# Nanobody design review: an actinomycete antibiotic biosynthesis monooxygenase

Target, an antibiotic biosynthesis monooxygenase from Actinomycetes: MLLVCRFATTPDLLARARTALELLTTADGCLGGELGRSVDEPDRWVLTVRFASVDAYRRALSPFPVREHVVPLLSEALADEPATFETLLRAKAGSVEQHESLRA

Starting binder, a 125-residue nanobody: EVQLVESGGGLVQPGGSLRLSCAASGFTFSDYTMAWFRQAPGKEREGVSGIMVFAGITYYADSVKGRFTISSDNAKNTVYLQMNSLRPEDTAVYYCARAASDLTMSLRAEYYDYWGKGTLVTVSS

Modelled complex:
Amino acid sequence: MLLVCRFATTPDLLARARTALELLTTADGCLGGELGRSVDEPDRWVLTVRFASVDAYRRALSPFPVREHVVPLLSEALADEPATFETLLRAKAGSVEQHESLRA
Amino acid sequence: EVQLVESGGGLVQPGGSLRLSCAASGFTFSDYTMAWFRQAPGKEREGVSGIMVFAGITYYADSVKGRFTISSDNAKNTVYLQMNSLRPEDTAVYYCARAASDLTMSLRAEYYDYWGKGTLVTVSS
């Protein structure tokens, strides 16, 4: 499960994303995340978070601190492009794992 | 059978307010993303607002941010769209839609698989 949220520059985005990453990456089944800024469009940002499963993603969104601090940030994401992806291939050190789609 | 029934449309003056309701049935409400779309005559259907019901994540088209508020009442299986500061360009048929799951965080119509019949909102002097 991949979360890929896109943002325009907003006040305190970096600080808010730091809190979000701290909270989300503490969850069981969170594999990590990053905040980046576009090299071509300096007012465009991306938050990426990787989860072991869809269930891990759903569980990570349940705790009250996440709902209080992370959900408002995610609600500011640009809605004109998809933000949630099922992981079909995962690779590390030249080894590729294939995951079955939840869709046929 | 999945059913989505919109209500609350009508005629309202510019600057006025209106609240739309979407009563949902035939599925577990909290497992899905719900959204409002609208279509004006001669135009393509466009996304207005969405809510991931489980997590409470909301999102809005730029044209309605600050004026419209989406919410849900999980006990009543109902999604609301509070529309404030209405403008003539908000005139459209408003549709309630359900995404295939709670994974959708986008206002692109192709990601939604069930649709209501719509409710007409007319903003006119």

All complexes were modeled, and every binding outcome is a prediction rather than a measurement. Numbering is sequential along each chain and follows no antibody scheme.

The site combined target helices and loops. The binder's CDR2 lay mainly against the helical part, including target Y57, R58, L61, V71, L74 and S75. CDR3 reached target V54, Y57 and R58 and the loop from A79 to T84.

## A55P, T58G and L103T

Binder A55 rested against target L61, and T58 made a backbone hydrogen bond to target S75. Binder L103 contacted target V54 and Y57, with a backbone bond to T84. Following these replacements, the complex was predicted to be less stable, and the starting design remained the parent sequence.

The mutant could not be placed reliably. Proline and glycine may have disturbed CDR2, or threonine may have offered too little hydrophobic surface.

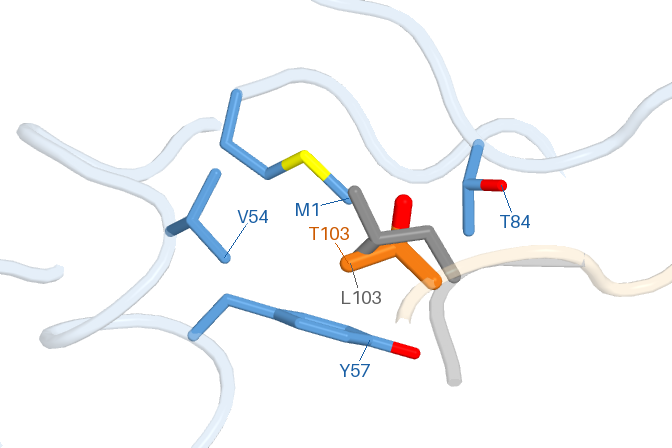
Binder L103T (old side chain gray, new orange) with target M1, V54, Y57 and T84 (blue). The close-ups each come from a single predicted structure, whose polar contacts are dashed; the text goes by what most predictions agree on, which may be fewer bonds.

## I57F and D102R

Binder I57 sat against target V71, L74 and S75, while D102 formed a salt bridge with target R58. After both replacements, the binder showed a loss in predicted affinity relative to the parent sequence, which was kept.

No dependable binding mode emerged. Crowding by phenylalanine and repulsion between arginines were both plausible causes.

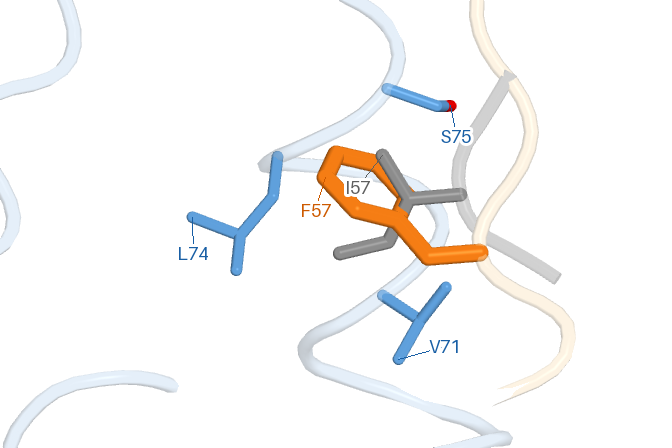
Binder I57F with target V71, L74 and S75.

## Y59E and Y111D

Binder Y59 and Y111 contacted target A79 and P82, respectively. Introducing acids at both positions left predicted affinity about unchanged, and neither was retained.

E59 still met target A79, while D111 lacked a steady partner. New contacts, from binder M105 to target L74 and A83 and from binder R108 to target P82, may have compensated.

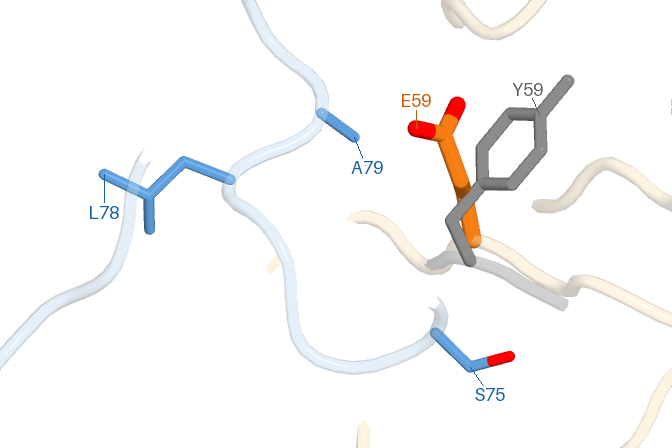
Binder Y59E with target S75, L78 and A79.

## F54G and D102N

Binder F54 lay against target R58 and made a backbone hydrogen bond to R67, while binder D102 paired with R58. With both replaced, predicted binding worsened, and the mutant was dropped.

Its position on the target was uncertain. Losing a ring and a charge together probably weakened the hold on target R58.

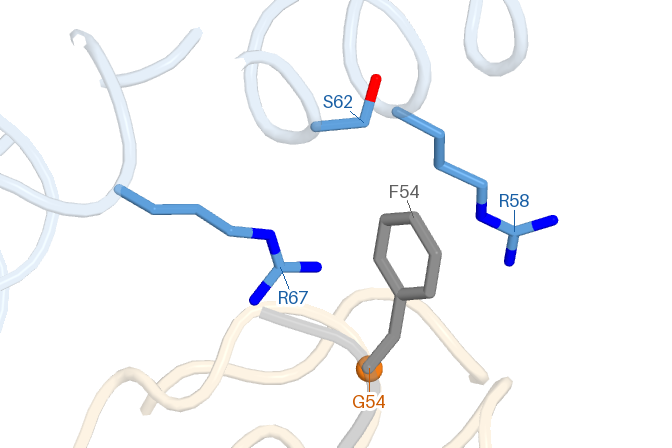
Binder F54G with target R58, S62 and R67.

## M105R

In CDR3, M105 contacted target A83 and T84. Judged against the parent sequence, M105R conferred no clear change in predicted binding and was not adopted.

Arginine hydrogen-bonded to the backbone of target L74, A77 and L78. Those bonds may only have repaid the cost of removing water from its charge.

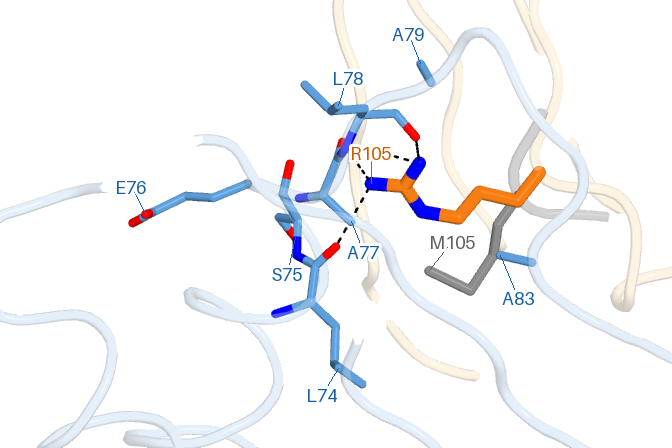
Binder M105R with target L74, A77, L78 and A83.

## V53A

V53, in CDR2, had no persistent target contact. Following V53A, the modeled complex was about equally stable, and the parent sequence stood.

Alanine also lacked a partner, suggesting that this side chain contributed little.

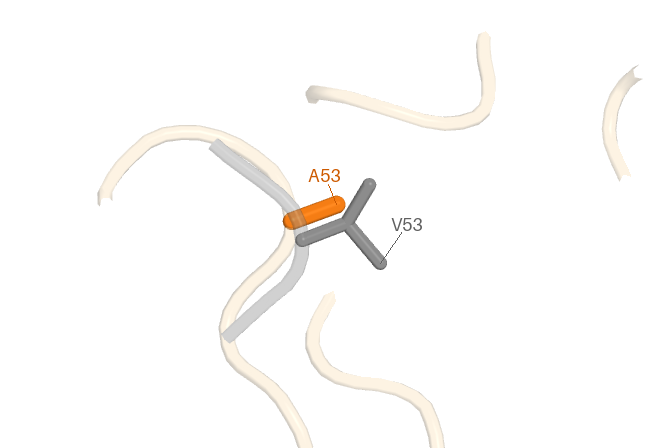
Binder V53A, with no target residue near enough to draw.

## G56S and R108T

Binder G56 grazed target V71 and S75, and R108 grazed target D80. After these replacements, predicted affinity was roughly level with the parent sequence, which was kept.

S56 stayed marginal, T108 had no steady contact, and binder F54 gained target L61. Both replaced positions seemed peripheral in this background.

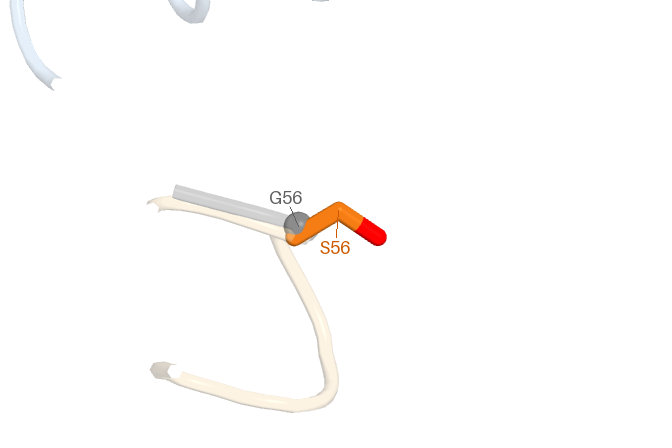
Binder G56S, with no target residue near enough to draw.

## I57A

Binder I57 covered target V71, L74 and S75. Introducing alanine decreased predicted affinity, so isoleucine stayed.

The mutant had no well-defined placement. This lone replacement suggested that a methyl group was too small for that largely hydrophobic patch.

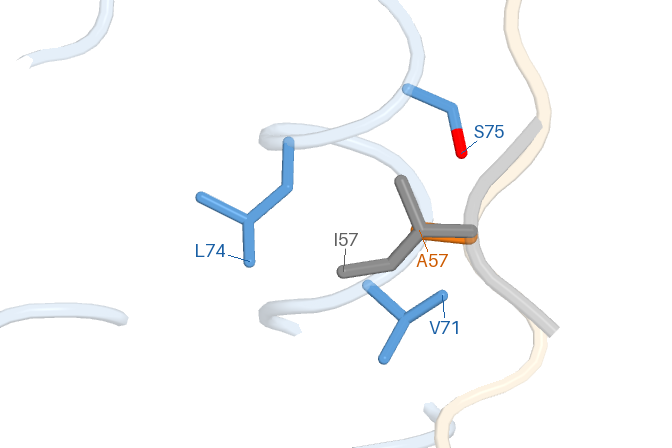
Binder I57A with target V71, L74 and S75.

## D102K, R108K and Y111F

In CDR3, D102 paired with target R58, R108 brushed target D80, and Y111 met target P82. With all three replaced, predicted binding held, and the parent sequence was unchanged.

K102 and K108 made only glancing contacts, and F111 had no steady one. Binder D31 took over the salt bridge to target R58, which may have cushioned the charge reversal.

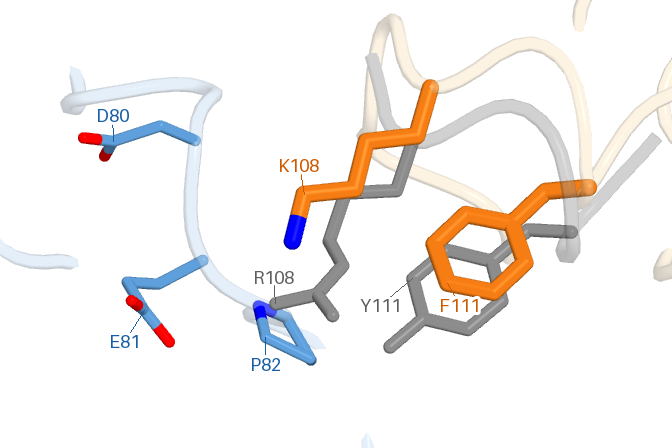
Binder R108K and Y111F with target D80, E81 and P82.

## A100L and M105P

Binder A100 lightly touched target R103, while M105 lay against target A83 and T84. Judged against the parent sequence, the pair conferred diminished predicted binding and was discarded.

No reliable complex was obtained. Proline may have distorted CDR3, or leucine may have crowded its surroundings.

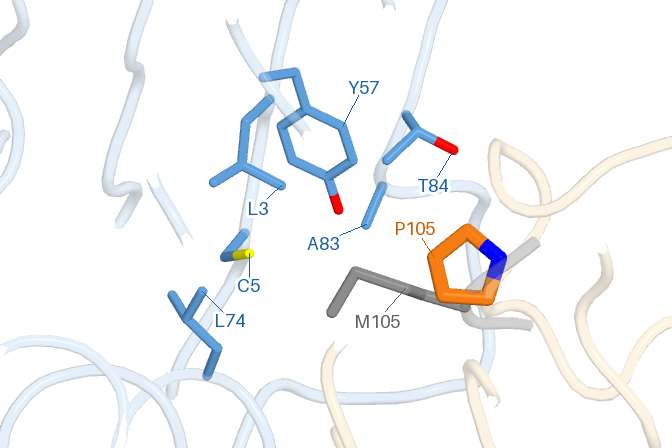
Binder M105P with target Y57, L74, A83 and T84.

## M52Y and Y59F

In CDR2, M52 contacted target Y57, and Y59 contacted target A79. Following these replacements, the complex was predicted to be more stable, and this mutant became the parent sequence.

Both residues kept their partners. Binder R108 gained a hydrogen bond to the target D80 backbone, while I57 lost target S75. Aromatic packing by Y52 may have helped, but neither replacement was tested alone.

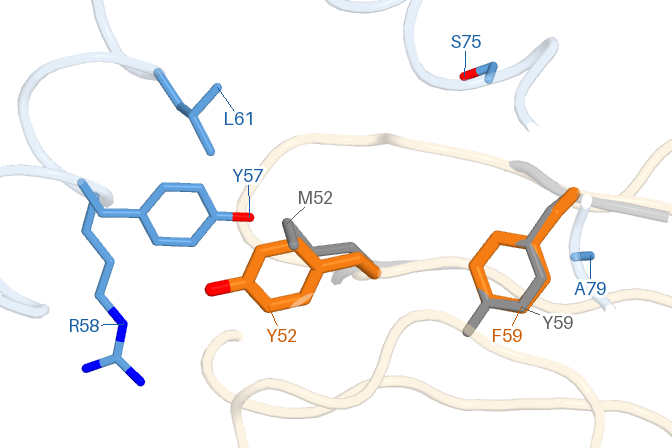
Binder M52Y and Y59F with target Y57, R58, L61, S75 and A79.

## S101E

Binder S101 hydrogen-bonded to target R103. After S101E, the binder showed a gain in predicted affinity, and the replacement joined the parent sequence.

Glutamate formed a salt bridge with that arginine, the likely source of the gain. Binder S106 also bonded to the target A79 backbone, although other contacts lapsed, including binder Y52 with target Y57.

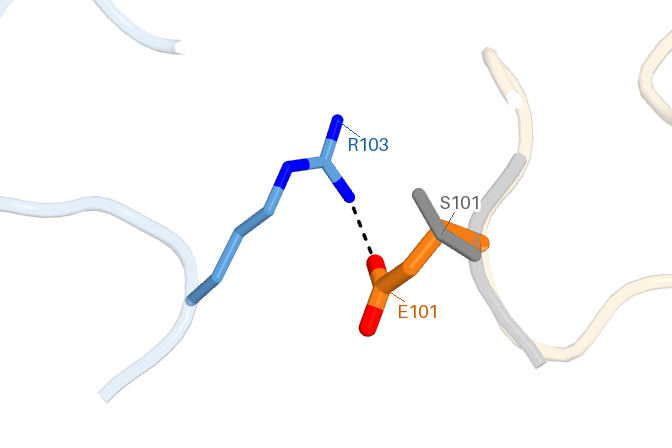
Binder S101E with target R103.

## E101D and M105R

Binder E101 paired with target R103, and M105 now contacted target L3 and T84. Introducing both replacements decreased predicted affinity, so the parent sequence stood.

D101 kept the salt bridge and R105 met target A83 and T84, but binder S106 lost its bond to target A79. CDR3 may have seated less well.

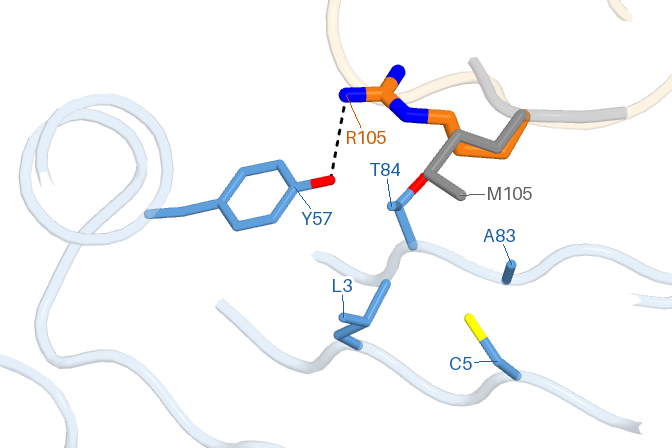
Binder M105R with target L3, Y57, A83 and T84.

## V53A, D102E and M105R

Binder V53 had no steady partner, D102 bridged target R58 and R103, and M105 touched target L3 and T84. With all three replaced, predicted binding worsened greatly, and the mutant was dropped.

E102 paired only with target R58, while R105 reached target L74 and A83. Contacts from binder L103, S106 and Y111 to target M1, A79 and P82, respectively, disappeared, suggesting a broader CDR3 shift.

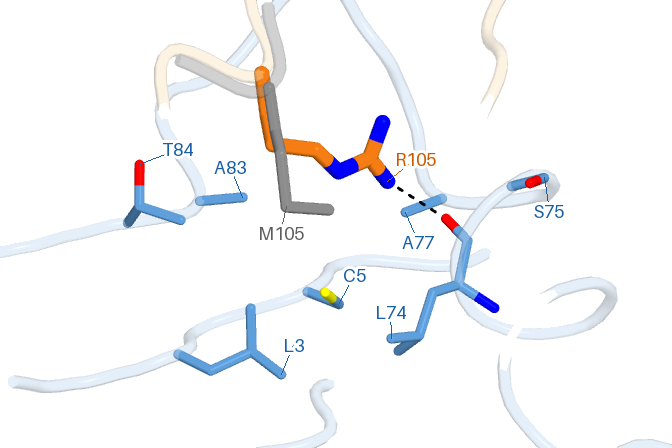
Binder M105R with target L3, L74, A83 and T84.

## T58I, D102L and L103D

Binder T58 bonded through its backbone to target S75, D102 bridged target R58 and R103, and L103 lay among target M1, V54 and Y57. Judged against the parent sequence, these replacements conferred much weaker predicted binding and were discarded.

I58 preserved its bond, but L102 lost the salt bridges. D103 paired with target R58 while losing V54 and Y57. Moving the acid along CDR3 apparently could not replace the lost charge pairing and hydrophobic packing.

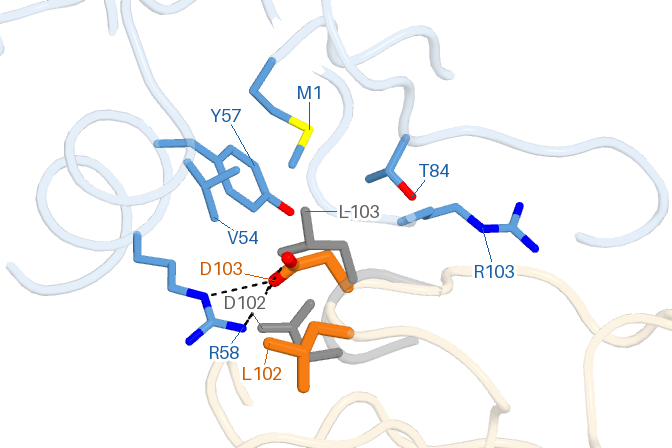
Binder L103D and D102L with target M1, V54, Y57, R58 and R103.

## F59Y, E101D and M105R

Binder F59 contacted target A79, E101 paired with target R103, and M105 touched target L3 and T84. Following these replacements, the complex was predicted to be far more stable, and this mutant became the parent sequence.

Y59 and D101 kept their partners. R105 hydrogen-bonded to target Y57 and lay against it and T84, despite the nearby positive charge of target R58. Only F59Y separated this mutant from the unfavorable E101D and M105R pair, so tyrosine mattered in this background. It may have helped reposition R105, though its own contacts did not explain the gain.

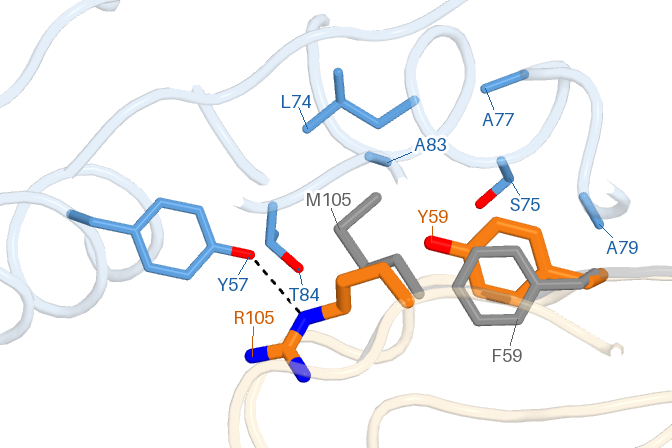
Binder M105R and F59Y with target Y57, A79, A83 and T84.

## A55Q

Binder A55 rested against target L61. After A55Q, the binder showed a large loss in predicted affinity, and alanine was kept.

Glutamine still touched target L61, but neighboring binder F54 lost target R58. The longer, polar side chain probably displaced this part of CDR2.

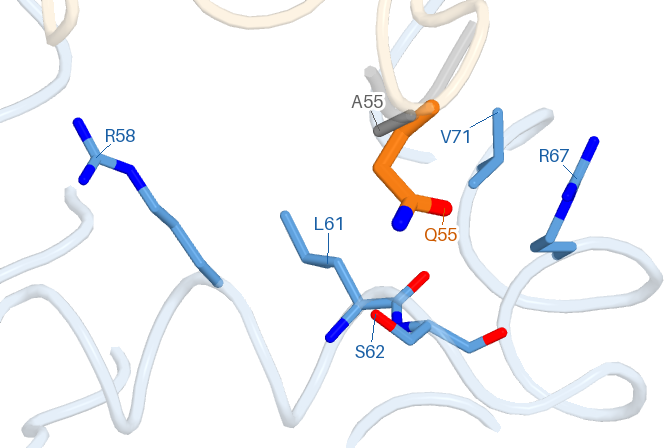
Binder A55Q with target R58, L61, S62, R67 and V71.

## F29V, A55L and Y111F

F29, in CDR1, had no steady target contact, while binder A55 met target L61 and Y111 met target P82. Introducing these replacements sharply decreased predicted affinity, and none was retained.

L55 kept target L61, but F111 lost target P82, and binder D102 and L103 lost target R103. Excess bulk at position 55 would agree with A55Q, although the other replacements may have contributed.

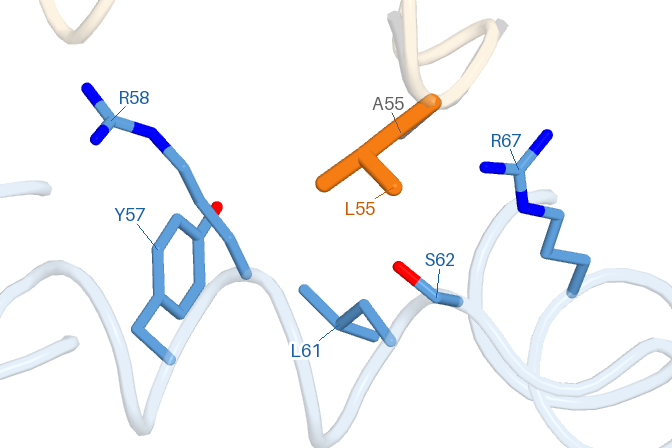
Binder A55L with target Y57, R58, L61, S62 and R67.

## I57W, L107M and Y111L

Binder I57 covered target V71, L74 and S75, L107 held target A79 through packing and a backbone hydrogen bond, and Y111 met target P82. With all three replaced, predicted binding worsened greatly, and the parent sequence stood.

W57 reached target L3, C5 and Y57 but left V71, while M107 and L111 had no lasting contacts. The large ring's extra reach apparently did not offset release of the target loop.

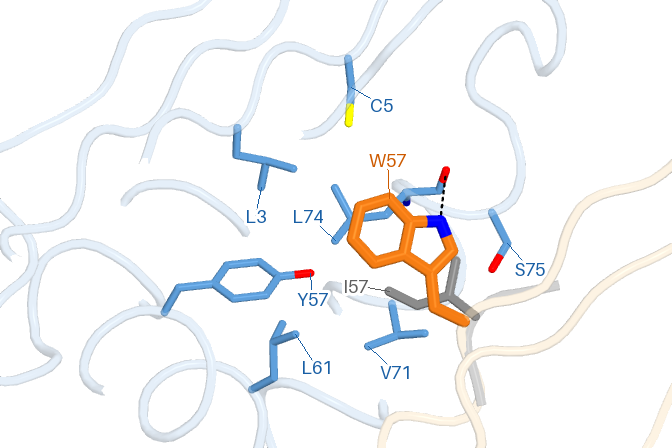
Binder I57W with target L3, C5, Y57, V71, L74 and S75.

## M52Y, S101D and M105R: the final design

The best design carried these net replacements and was predicted to bind far better than the start: EVQLVESGGGLVQPGGSLRLSCAASGFTFSDYTMAWFRQAPGKEREGVSGIYVFAGITYYADSVKGRFTISSDNAKNTVYLQMNSLRPEDTAVYYCARAADDLTRSLRAEYYDYWGKGTLVTVSS

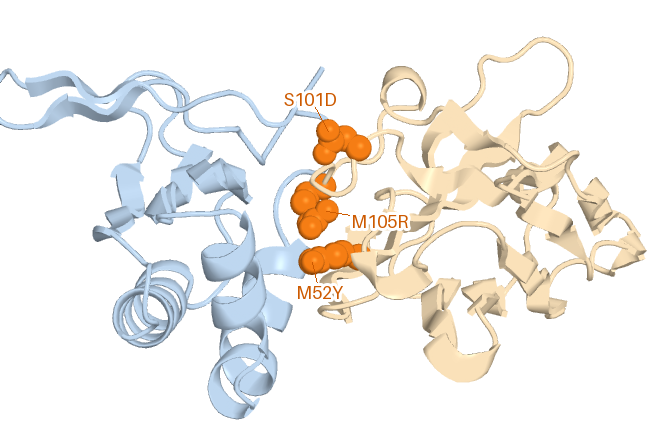
The final complex, with target pale blue, binder pale orange and side chains that differ from the start as orange spheres.

## What the predictions favor

On the target helices, the predictions favor closely fitted hydrophobic side chains: binder F54 against target R58, a small A55 against target L61, I57 over target V71 and L74, and L103 against target V54 and Y57. Single replacements support this at positions 55 and 57, whereas the evidence for 54 and 103 comes from combinations.

Target R58 and R103 favor acidic partners at binder positions 101 and 102. Along the target loop from A79 to P82, the preferred model retains contacts from binder Y59, S106, L107, R108 and Y111. Binder R105 is best carried together with Y52, Y59 and D101, since other mutants containing it were neutral or worse.

The predictions argue against enlarging binder A55 or shrinking I57. Less directly, they disfavor aromatic residues at 57, polar residues at 103, and new prolines or glycines at contact positions. Added contacts alone did not ensure better predicted binding, especially when established ones were lost.